Interviewer: What chemical problem does this site on the DUF6894 domain-containing protein pose for a nanobody?

Designer: It mixes aromatic side chains, which favor nonpolar cover, with acidic groups and an exposed strand, which need polar partners. Every effect on binding here is estimated from modeled structures, with no experimental test.

Interviewer: The target sequence is: MPRYHFHFREGGRTTKDLEGTELADEEEAVREAMFAAKEMIAHALLRGEPVPRGAEFDVTDSEGRHLYSFQFSFAADYSIAVL

The starting nanobody is: QVQLVESGGGVVQTGDSLMLSCTVSGHSLSIVLMGWFRQTPRKQREFVAAITVENGSTIYGNSVKGRFTVSRDNAKNMVYLRMNSLKPEDTAVYFCAVTDNYDIGVLIFDDYDYWGQGTQVTVSS

Backbone model:
Amino acid sequence: MPRYHFHFREGGRTTKDLEGTELADEEEAVREAMFAAKEMIAHALLRGEPVPRGAEFDVTDSEGRHLYSFQFSFAADYSIAVL
Amino acid sequence: QVQLVESGGGVVQTGDSLMLSCTVSGHSLSIVLMGWFRQTPRKQREFVAAITVENGSTIYGNSVKGRFTVSRDNAKNMVYLRMNSLKPEDTAVYFCAVTDNYDIGVLIFDDYDYWGQGTQVTVSS
Repeated sequence: MPRYHFHFREGGRTTKDLEGTELADEEEAVREAMFAAKEMIAHALLRGEPVPRGAEFDVTDSEGRHLYSFQFSFAADYSIAVL
Repeated sequence: QVQLVESGGGVVQTGDSLMLSCTVSGHSLSIVLMGWFRQTPRKQREFVAAITVENGSTIYGNSVKGRFTVSRDNAKNMVYLRMNSLKPEDTAVYFCAVTDNYDIGVLIFDDYDYWGQGTQVTVSS
């Protein structure tokens, strides 16, 4: 299975996902990144911390090729009831 | 019934800018996601960009990030695609698509409920 990496970028800083995750395809990678963003939002809310609404996720393949980029707020705004 | 009409396509040169528009009429109040796809004769429809209706949050494909901007005008029920720094590789028929469903695959063209007829963009060398 292909391996995808989900890099978090905020204010010019990038937190790299060095391990990555094996996923079936690019749609599953985008869905997984959205789930990760929802988890980060939940953690921020539970801790009383700011939600990083101005940040972006960059999805890359194992060769480092950039595939998709989306605002963190996209994941927060779209599809909360889907399993 | 929801109807989508694209406009703004044409023939331009490498490096030019172009803005596509899509008017959404009919059942537009329930629309939650609006997207742009493009198609060449030899490939399946490629995801370009999408924007959420509620807050205007965006997602872009790699080939267009930094060059294209998707935006929405809620008052006019329109979605736009501003295309800068156009390349011959951007030559395609561009389609707008929308859905009233929160549980689709955002990149999956078959999951979008409503489609325009498409507008041709041709970028010459």

Numbering is sequential along each chain. Swapped residues belong to the binder, and the partners they touch belong to the target. Tell me if Thr52Asn + Ile104Val compromises binding.

Designer: Thr52, in CDR2, rests against the target's Phe74 and Asp77, while Ile104, in CDR3, grazes Tyr78. Yes, predicted binding is compromised, and no reliable pose emerges. Asparagine may fit poorly where threonine meets the ring, but either swap could be responsible.

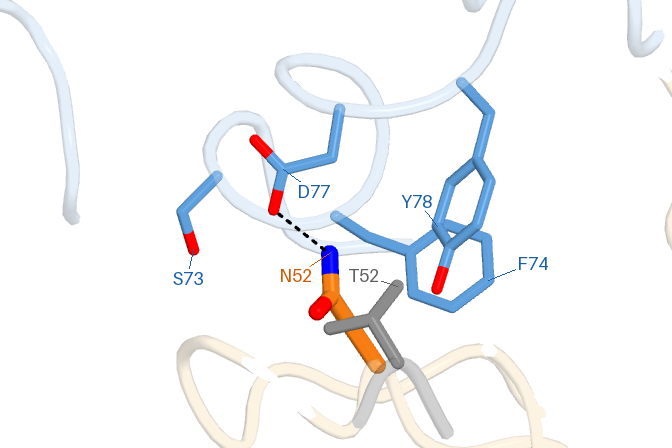
Thr52Asn near target Phe74 and Asp77, with the old side chain gray, the new one orange and target residues blue. Throughout, dashed lines are the polar contacts of just the one model drawn; some don't hold up in repeat predictions, and the text doesn't count them.

Interviewer: How would Val32Phe + Leu33Ser, in CDR1, change the interaction?

Designer: Val32 brushes Tyr78, and Leu33 lies against Phe74 and Tyr78. The pair is expected to weaken it, leaving the pose uncertain. Serine may strip nonpolar cover from the rings, or phenylalanine may crowd them.

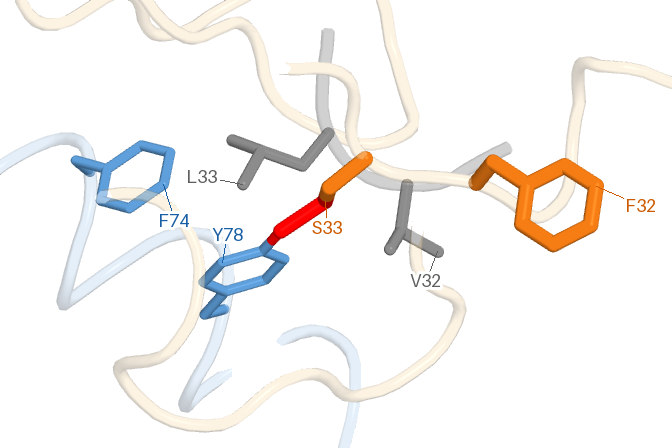
Val32Phe + Leu33Ser beside target Phe74 and Tyr78.

Interviewer: Does Leu33Ile + Ser57Gly make the binder stickier?

Designer: Leu33 covers those rings, while Ser57, in CDR2, hydrogen-bonds to Ser73 and Asp77 and touches Phe74. Yes, it is predicted to be stickier, and this candidate becomes the current lead. Both new residues make only light contact, but binder Ala50 now reaches Phe74, and Thr52 and Asn55 gain hydrogen bonds to Asp77. Despite some losses elsewhere, including Lys65's salt bridge to target Asp58, CDR2 may be seated better.

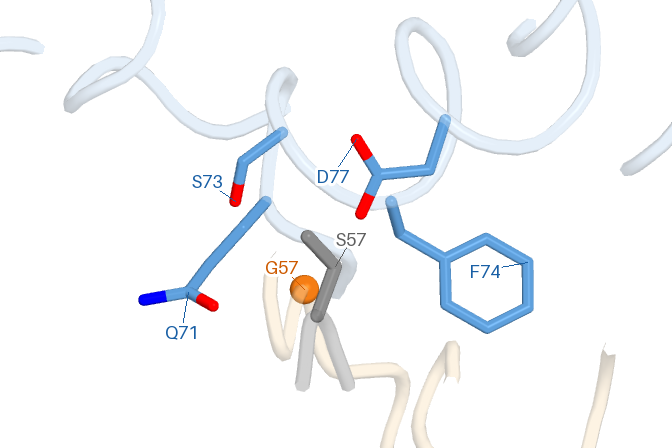
Ser57Gly near target Gln71, Ser73, Phe74 and Asp77.

Interviewer: Tell me if Thr58Ser + Ile108Val compromises binding.

Designer: Thr58, in CDR2, hydrogen-bonds with Gln71, including backbone to backbone, and Ile108, in CDR3, leans on Glu27. Yes, modeled binding falls below the current lead's. The smaller residues keep those interactions, so the contacts don't explain the decline.

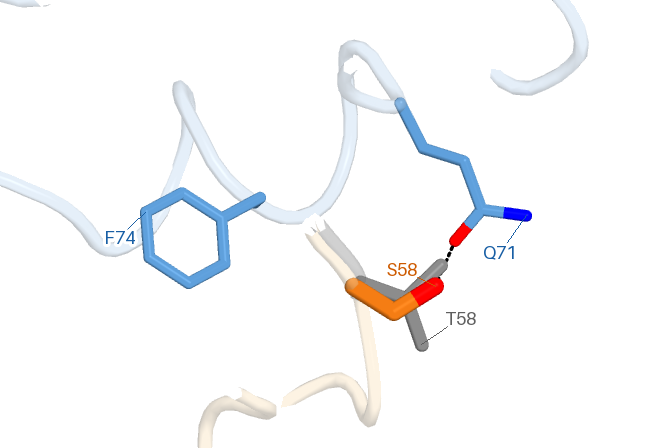
Thr58Ser near target Gln71 and Phe74.

Interviewer: How would Tyr102Asn + Leu107Ile, in CDR3, change the interaction?

Designer: Tyr102 sits against Tyr78. Leu107 touches Glu27, Val30 and Tyr68, and its backbone hydrogen-bonds to Glu27. The pair would weaken it, by prediction. Asn102 bonds to Asp77's backbone, while Ile107 moves to Phe74 and Tyr78. Salt bridges form elsewhere, but binder Ala50 and Val106 leave Phe74, and Ile108 leaves Glu27. The rearrangement seems to cost more than it returns.

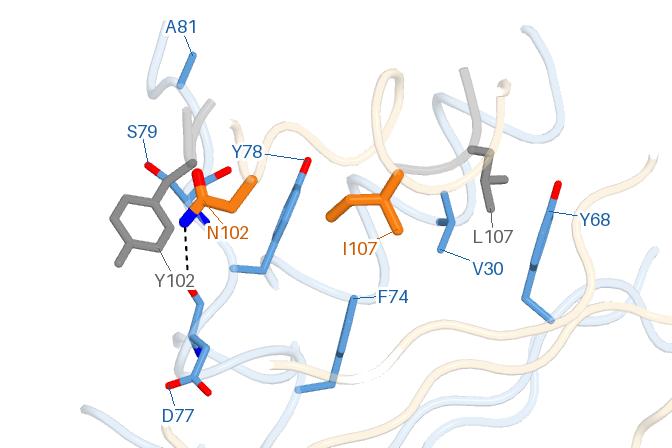
Tyr102Asn + Leu107Ile among target Val30, Tyr68, Phe74, Asp77 and Tyr78.

Interviewer: Does Thr52Ile make the binder stickier?

Designer: In the current lead, Thr52 touches Phe74 and hydrogen-bonds to Asp77. No, it is predicted to be far less sticky, with no dependable pose. Isoleucine is larger and lacks the hydroxyl. Together with the asparagine candidate, this suggests the spot needs both threonine's compact shape and its polarity.

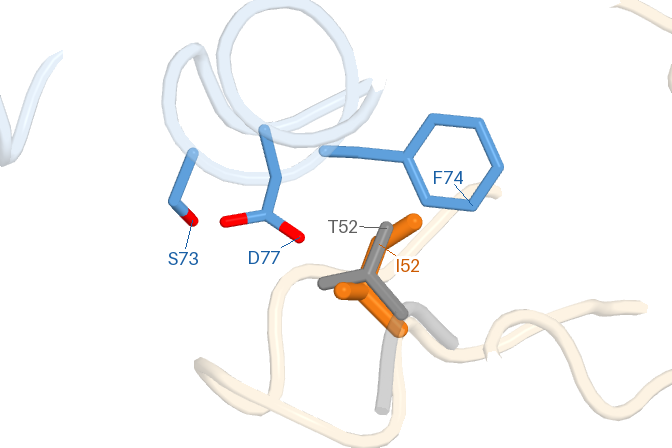
Thr52Ile beside target Ser73, Phe74 and Asp77.

Interviewer: Tell me if Val106Phe compromises binding.

Designer: Val106, in CDR3, nestles against Phe74. Yes, computed binding suffers badly, and the complex has no convincing arrangement. Aromatic rings can pair well, but this space probably cannot hold another.

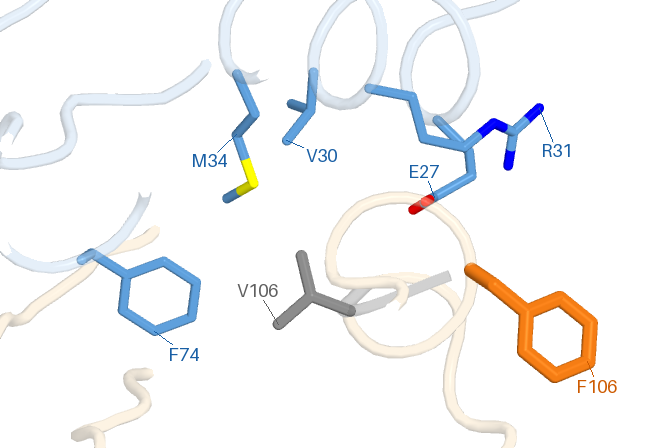
Val106Phe laid onto the earlier design's pose, near target Val30, Met34 and Phe74.

Interviewer: How would Asn55Ser + Gly57Ser change the interaction?

Designer: Asn55, in CDR2, hydrogen-bonds to Asp77, and Gly57 skims Gln71, Ser73 and Phe74. The prediction is a much weaker interaction and an unresolved pose. Restoring a side chain at 57 might disturb the loop's new seating, although the swaps aren't separated here.

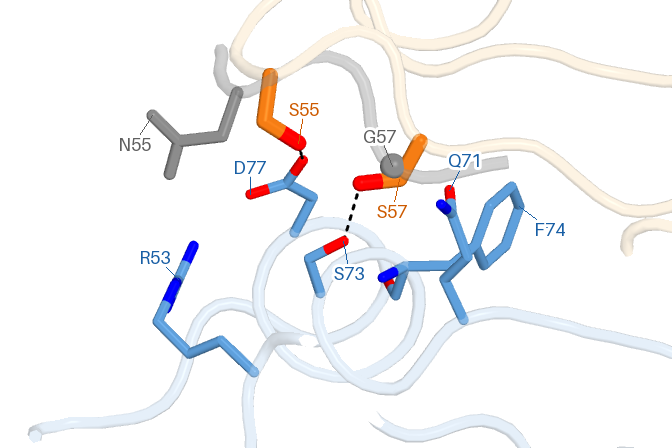
Asn55Ser + Gly57Ser near target Gln71, Ser73, Phe74 and Asp77.

Interviewer: Does Ile51Asn + Ile104Tyr make the binder stickier?

Designer: Ile51, in CDR2, has only glancing contact with Phe74, and Ile104's backbone hydrogen-bonds to Tyr78. No, expect it to be far less sticky, without a trustworthy pose. Asparagine could undermine CDR2's nonpolar support, or tyrosine could crowd CDR3.

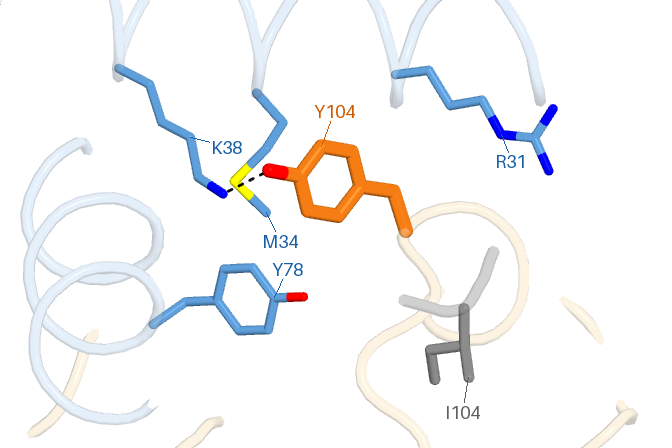
Ile104Tyr near target Arg31, Met34 and Tyr78.

Interviewer: Tell me if Ile108Ser compromises binding.

Designer: Ile108 lies against Glu27. No, predicted binding is about the same, and the current lead stays. Serine scarcely reaches the glutamate, so isoleucine's contact with that charged residue probably contributes little.

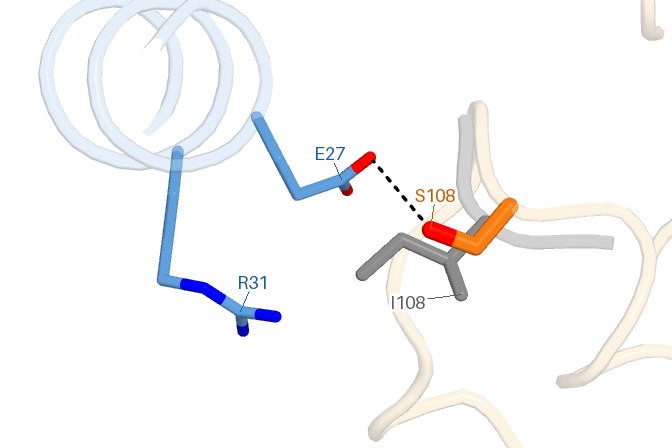
Ile108Ser near target Glu27 and Arg31.

Interviewer: How would Gly56Ala + Gly105Ser change the interaction?

Designer: Gly56, in CDR2, passes lightly by Gln71 and Asp77, as does Gly105, in CDR3, by Glu27 and Arg31. The pair is expected to weaken it sharply, and no clear pose remains. Glycine permits tight turns and close approaches, which either loop may need.

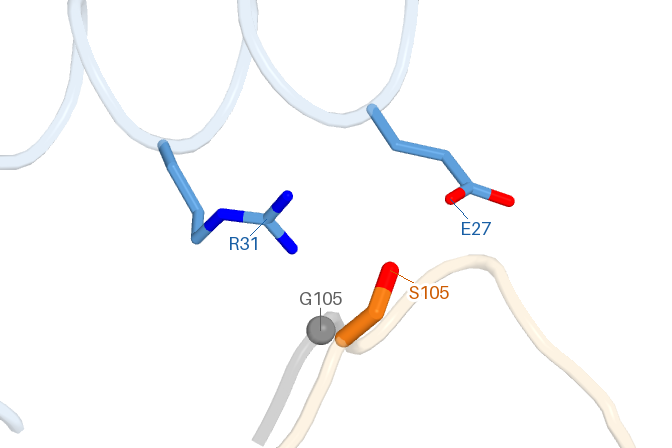
Gly105Ser near target Glu27 and Arg31.

Interviewer: Does Ile108His make the binder stickier?

Designer: This again replaces the isoleucine resting on Glu27. No, it is modeled as less sticky, and its placement is uncertain. Since serine is tolerated, the trouble is more likely the ring's shape than the loss of isoleucine.

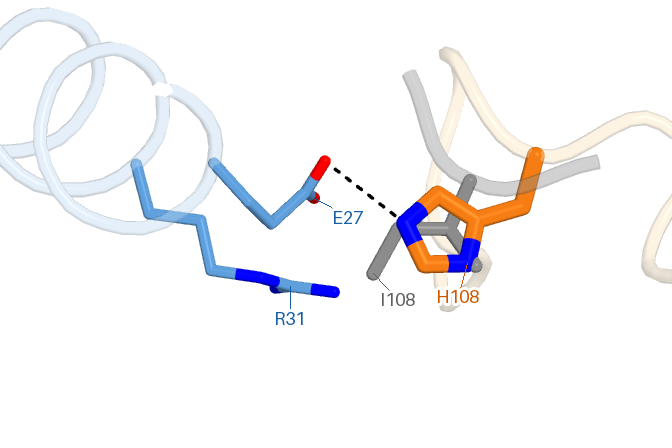
Ile108His near target Glu27 and Arg31.

Interviewer: Tell me if Tyr102Val + Asp103Val compromises binding.

Designer: Tyr102 contacts Tyr78, while Asp103 has no consistent partner. Yes, predicted binding is severely compromised, with no credible pose. Adjacent branched, nonpolar residues may distort CDR3 or suit this exposed stretch poorly.

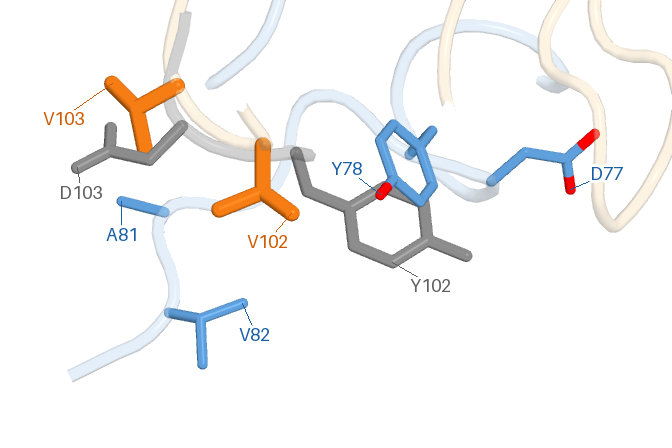
Tyr102Val + Asp103Val near target Asp77 and Tyr78.

Interviewer: How would Gly105His change the interaction?

Designer: Gly105 just brushes Glu27 and Arg31. Histidine is predicted to weaken it greatly, leaving no well-defined pose. As with the serine candidate, the loop may be unable to accept a side chain here, and this time the swap stands alone.

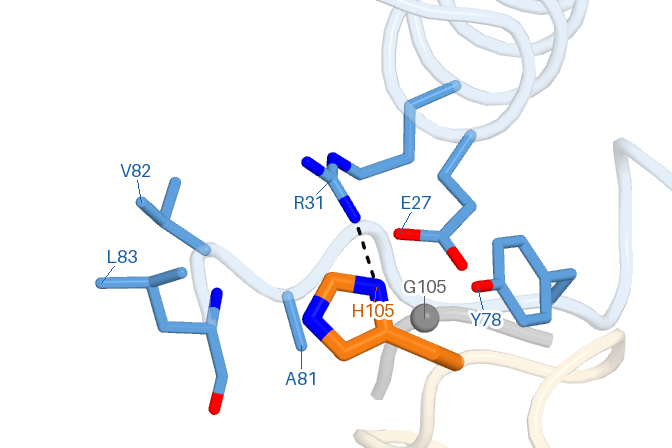
Gly105His near target Glu27, Arg31 and Tyr78.

Interviewer: Does Val106Leu + Ile108Tyr make the binder stickier?

Designer: Val106 meets Phe74, and Ile108 meets Glu27. No, it computes as far less sticky, and the pose is doubtful. Both swaps add bulk where larger or ring-bearing residues have already fared poorly, so crowding at either is plausible.

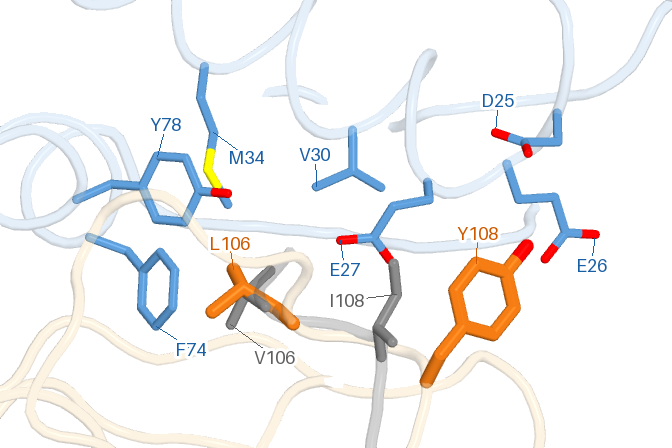
Val106Leu + Ile108Tyr near target Glu27, Val30, Phe74 and Tyr78.

Interviewer: Tell me if Asn55Ser + Tyr102Ser compromises binding.

Designer: Asn55 hydrogen-bonds to Asp77, and Tyr102 rests on Tyr78. It doesn't; predicted binding strengthens, making this the current lead. Ser55 keeps the bonds to Asp77 and adds one to Ser73's backbone. Ser102 hydrogen-bonds with Ser79, including backbone to backbone, and binder Asp103 forms a salt bridge with Arg31. Small hydroxyl residues may let both loops approach closely, though neither swap earns the credit alone. Ser55's earlier poor showing probably reflects its pairing with Gly57Ser.

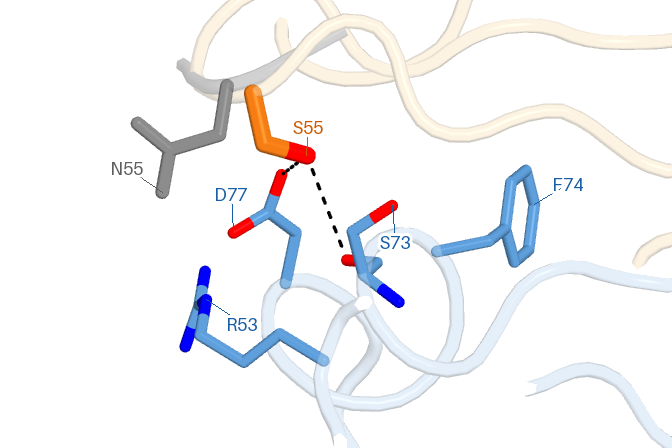
Asn55Ser near target Ser73, Phe74 and Asp77.

Interviewer: How would Glu54Arg change the interaction?

Designer: Glu54, in CDR2, holds a negative charge close to the target's negative Asp77. The swap is predicted to strengthen it greatly, and this candidate becomes the current lead. Arg54 lies against Asp77 and forms a salt bridge with it, while binder Val106 gains contact with Tyr78. Turning repulsion into attraction is the likely reason.

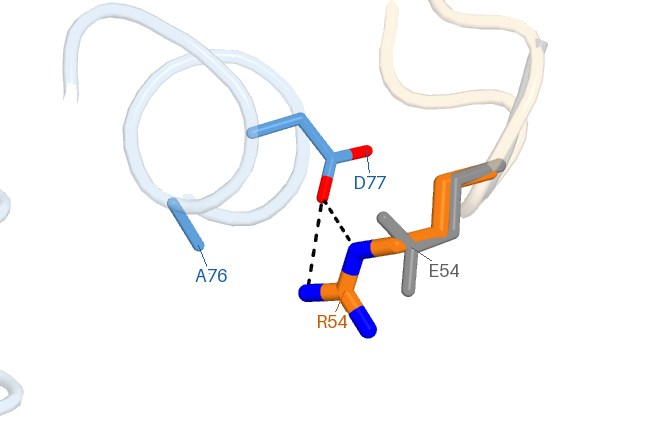
Glu54Arg beside target Ala76 and Asp77.

Interviewer: Which design comes out best overall?

Designer: That one, carrying Leu33Ile + Glu54Arg + Asn55Ser + Ser57Gly + Tyr102Ser. Its modeled interface is confident, and its predicted binding is far better than the start's.

Its sequence is: QVQLVESGGGVVQTGDSLMLSCTVSGHSLSIVIMGWFRQTPRKQREFVAAITVRSGGTIYGNSVKGRFTVSRDNAKNMVYLRMNSLKPEDTAVYFCAVTDNSDIGVLIFDDYDYWGQGTQVTVSS

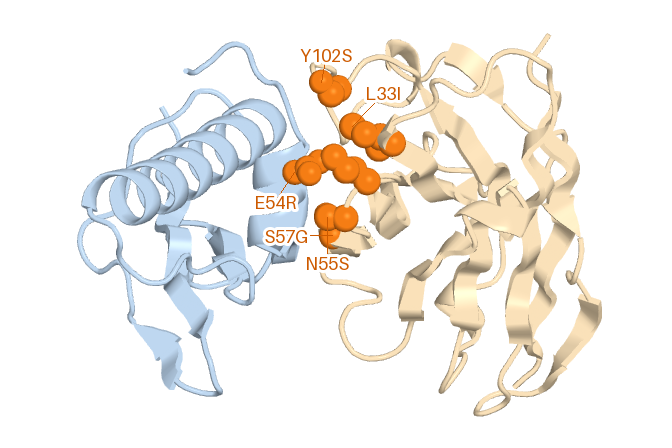
The final complex, with the target pale blue, the binder pale orange and side chains that differ from the start as orange spheres.

Interviewer: What does this target want from a binder?

Designer: The predictions favor surrounding target Asp77 with a positive charge at binder position 54 and small hydroxyl residues at 52 and 55. They favor compact cover for target Phe74, from Ala50, Thr52, Ile59 and Val106, with Val106 also touching Tyr78.

Along the target's strand, the modeled interface relies on backbone pairing from binder Thr58, Tyr60 and Asn62. Phe47 meets target Tyr68, and Lys65 pairs with target Glu56 and Asp58. In CDR3, Ser102 bonds to target Ser79, Asp103 pairs with Arg31, and Leu107 spans Val30 and Tyr68.

The predictions also favor keeping glycine at binder position 105 and, less certainly, at 56 and 57. They argue against a negative charge at 54, a purely nonpolar residue at 52, extra bulk at 106 and rings at 108.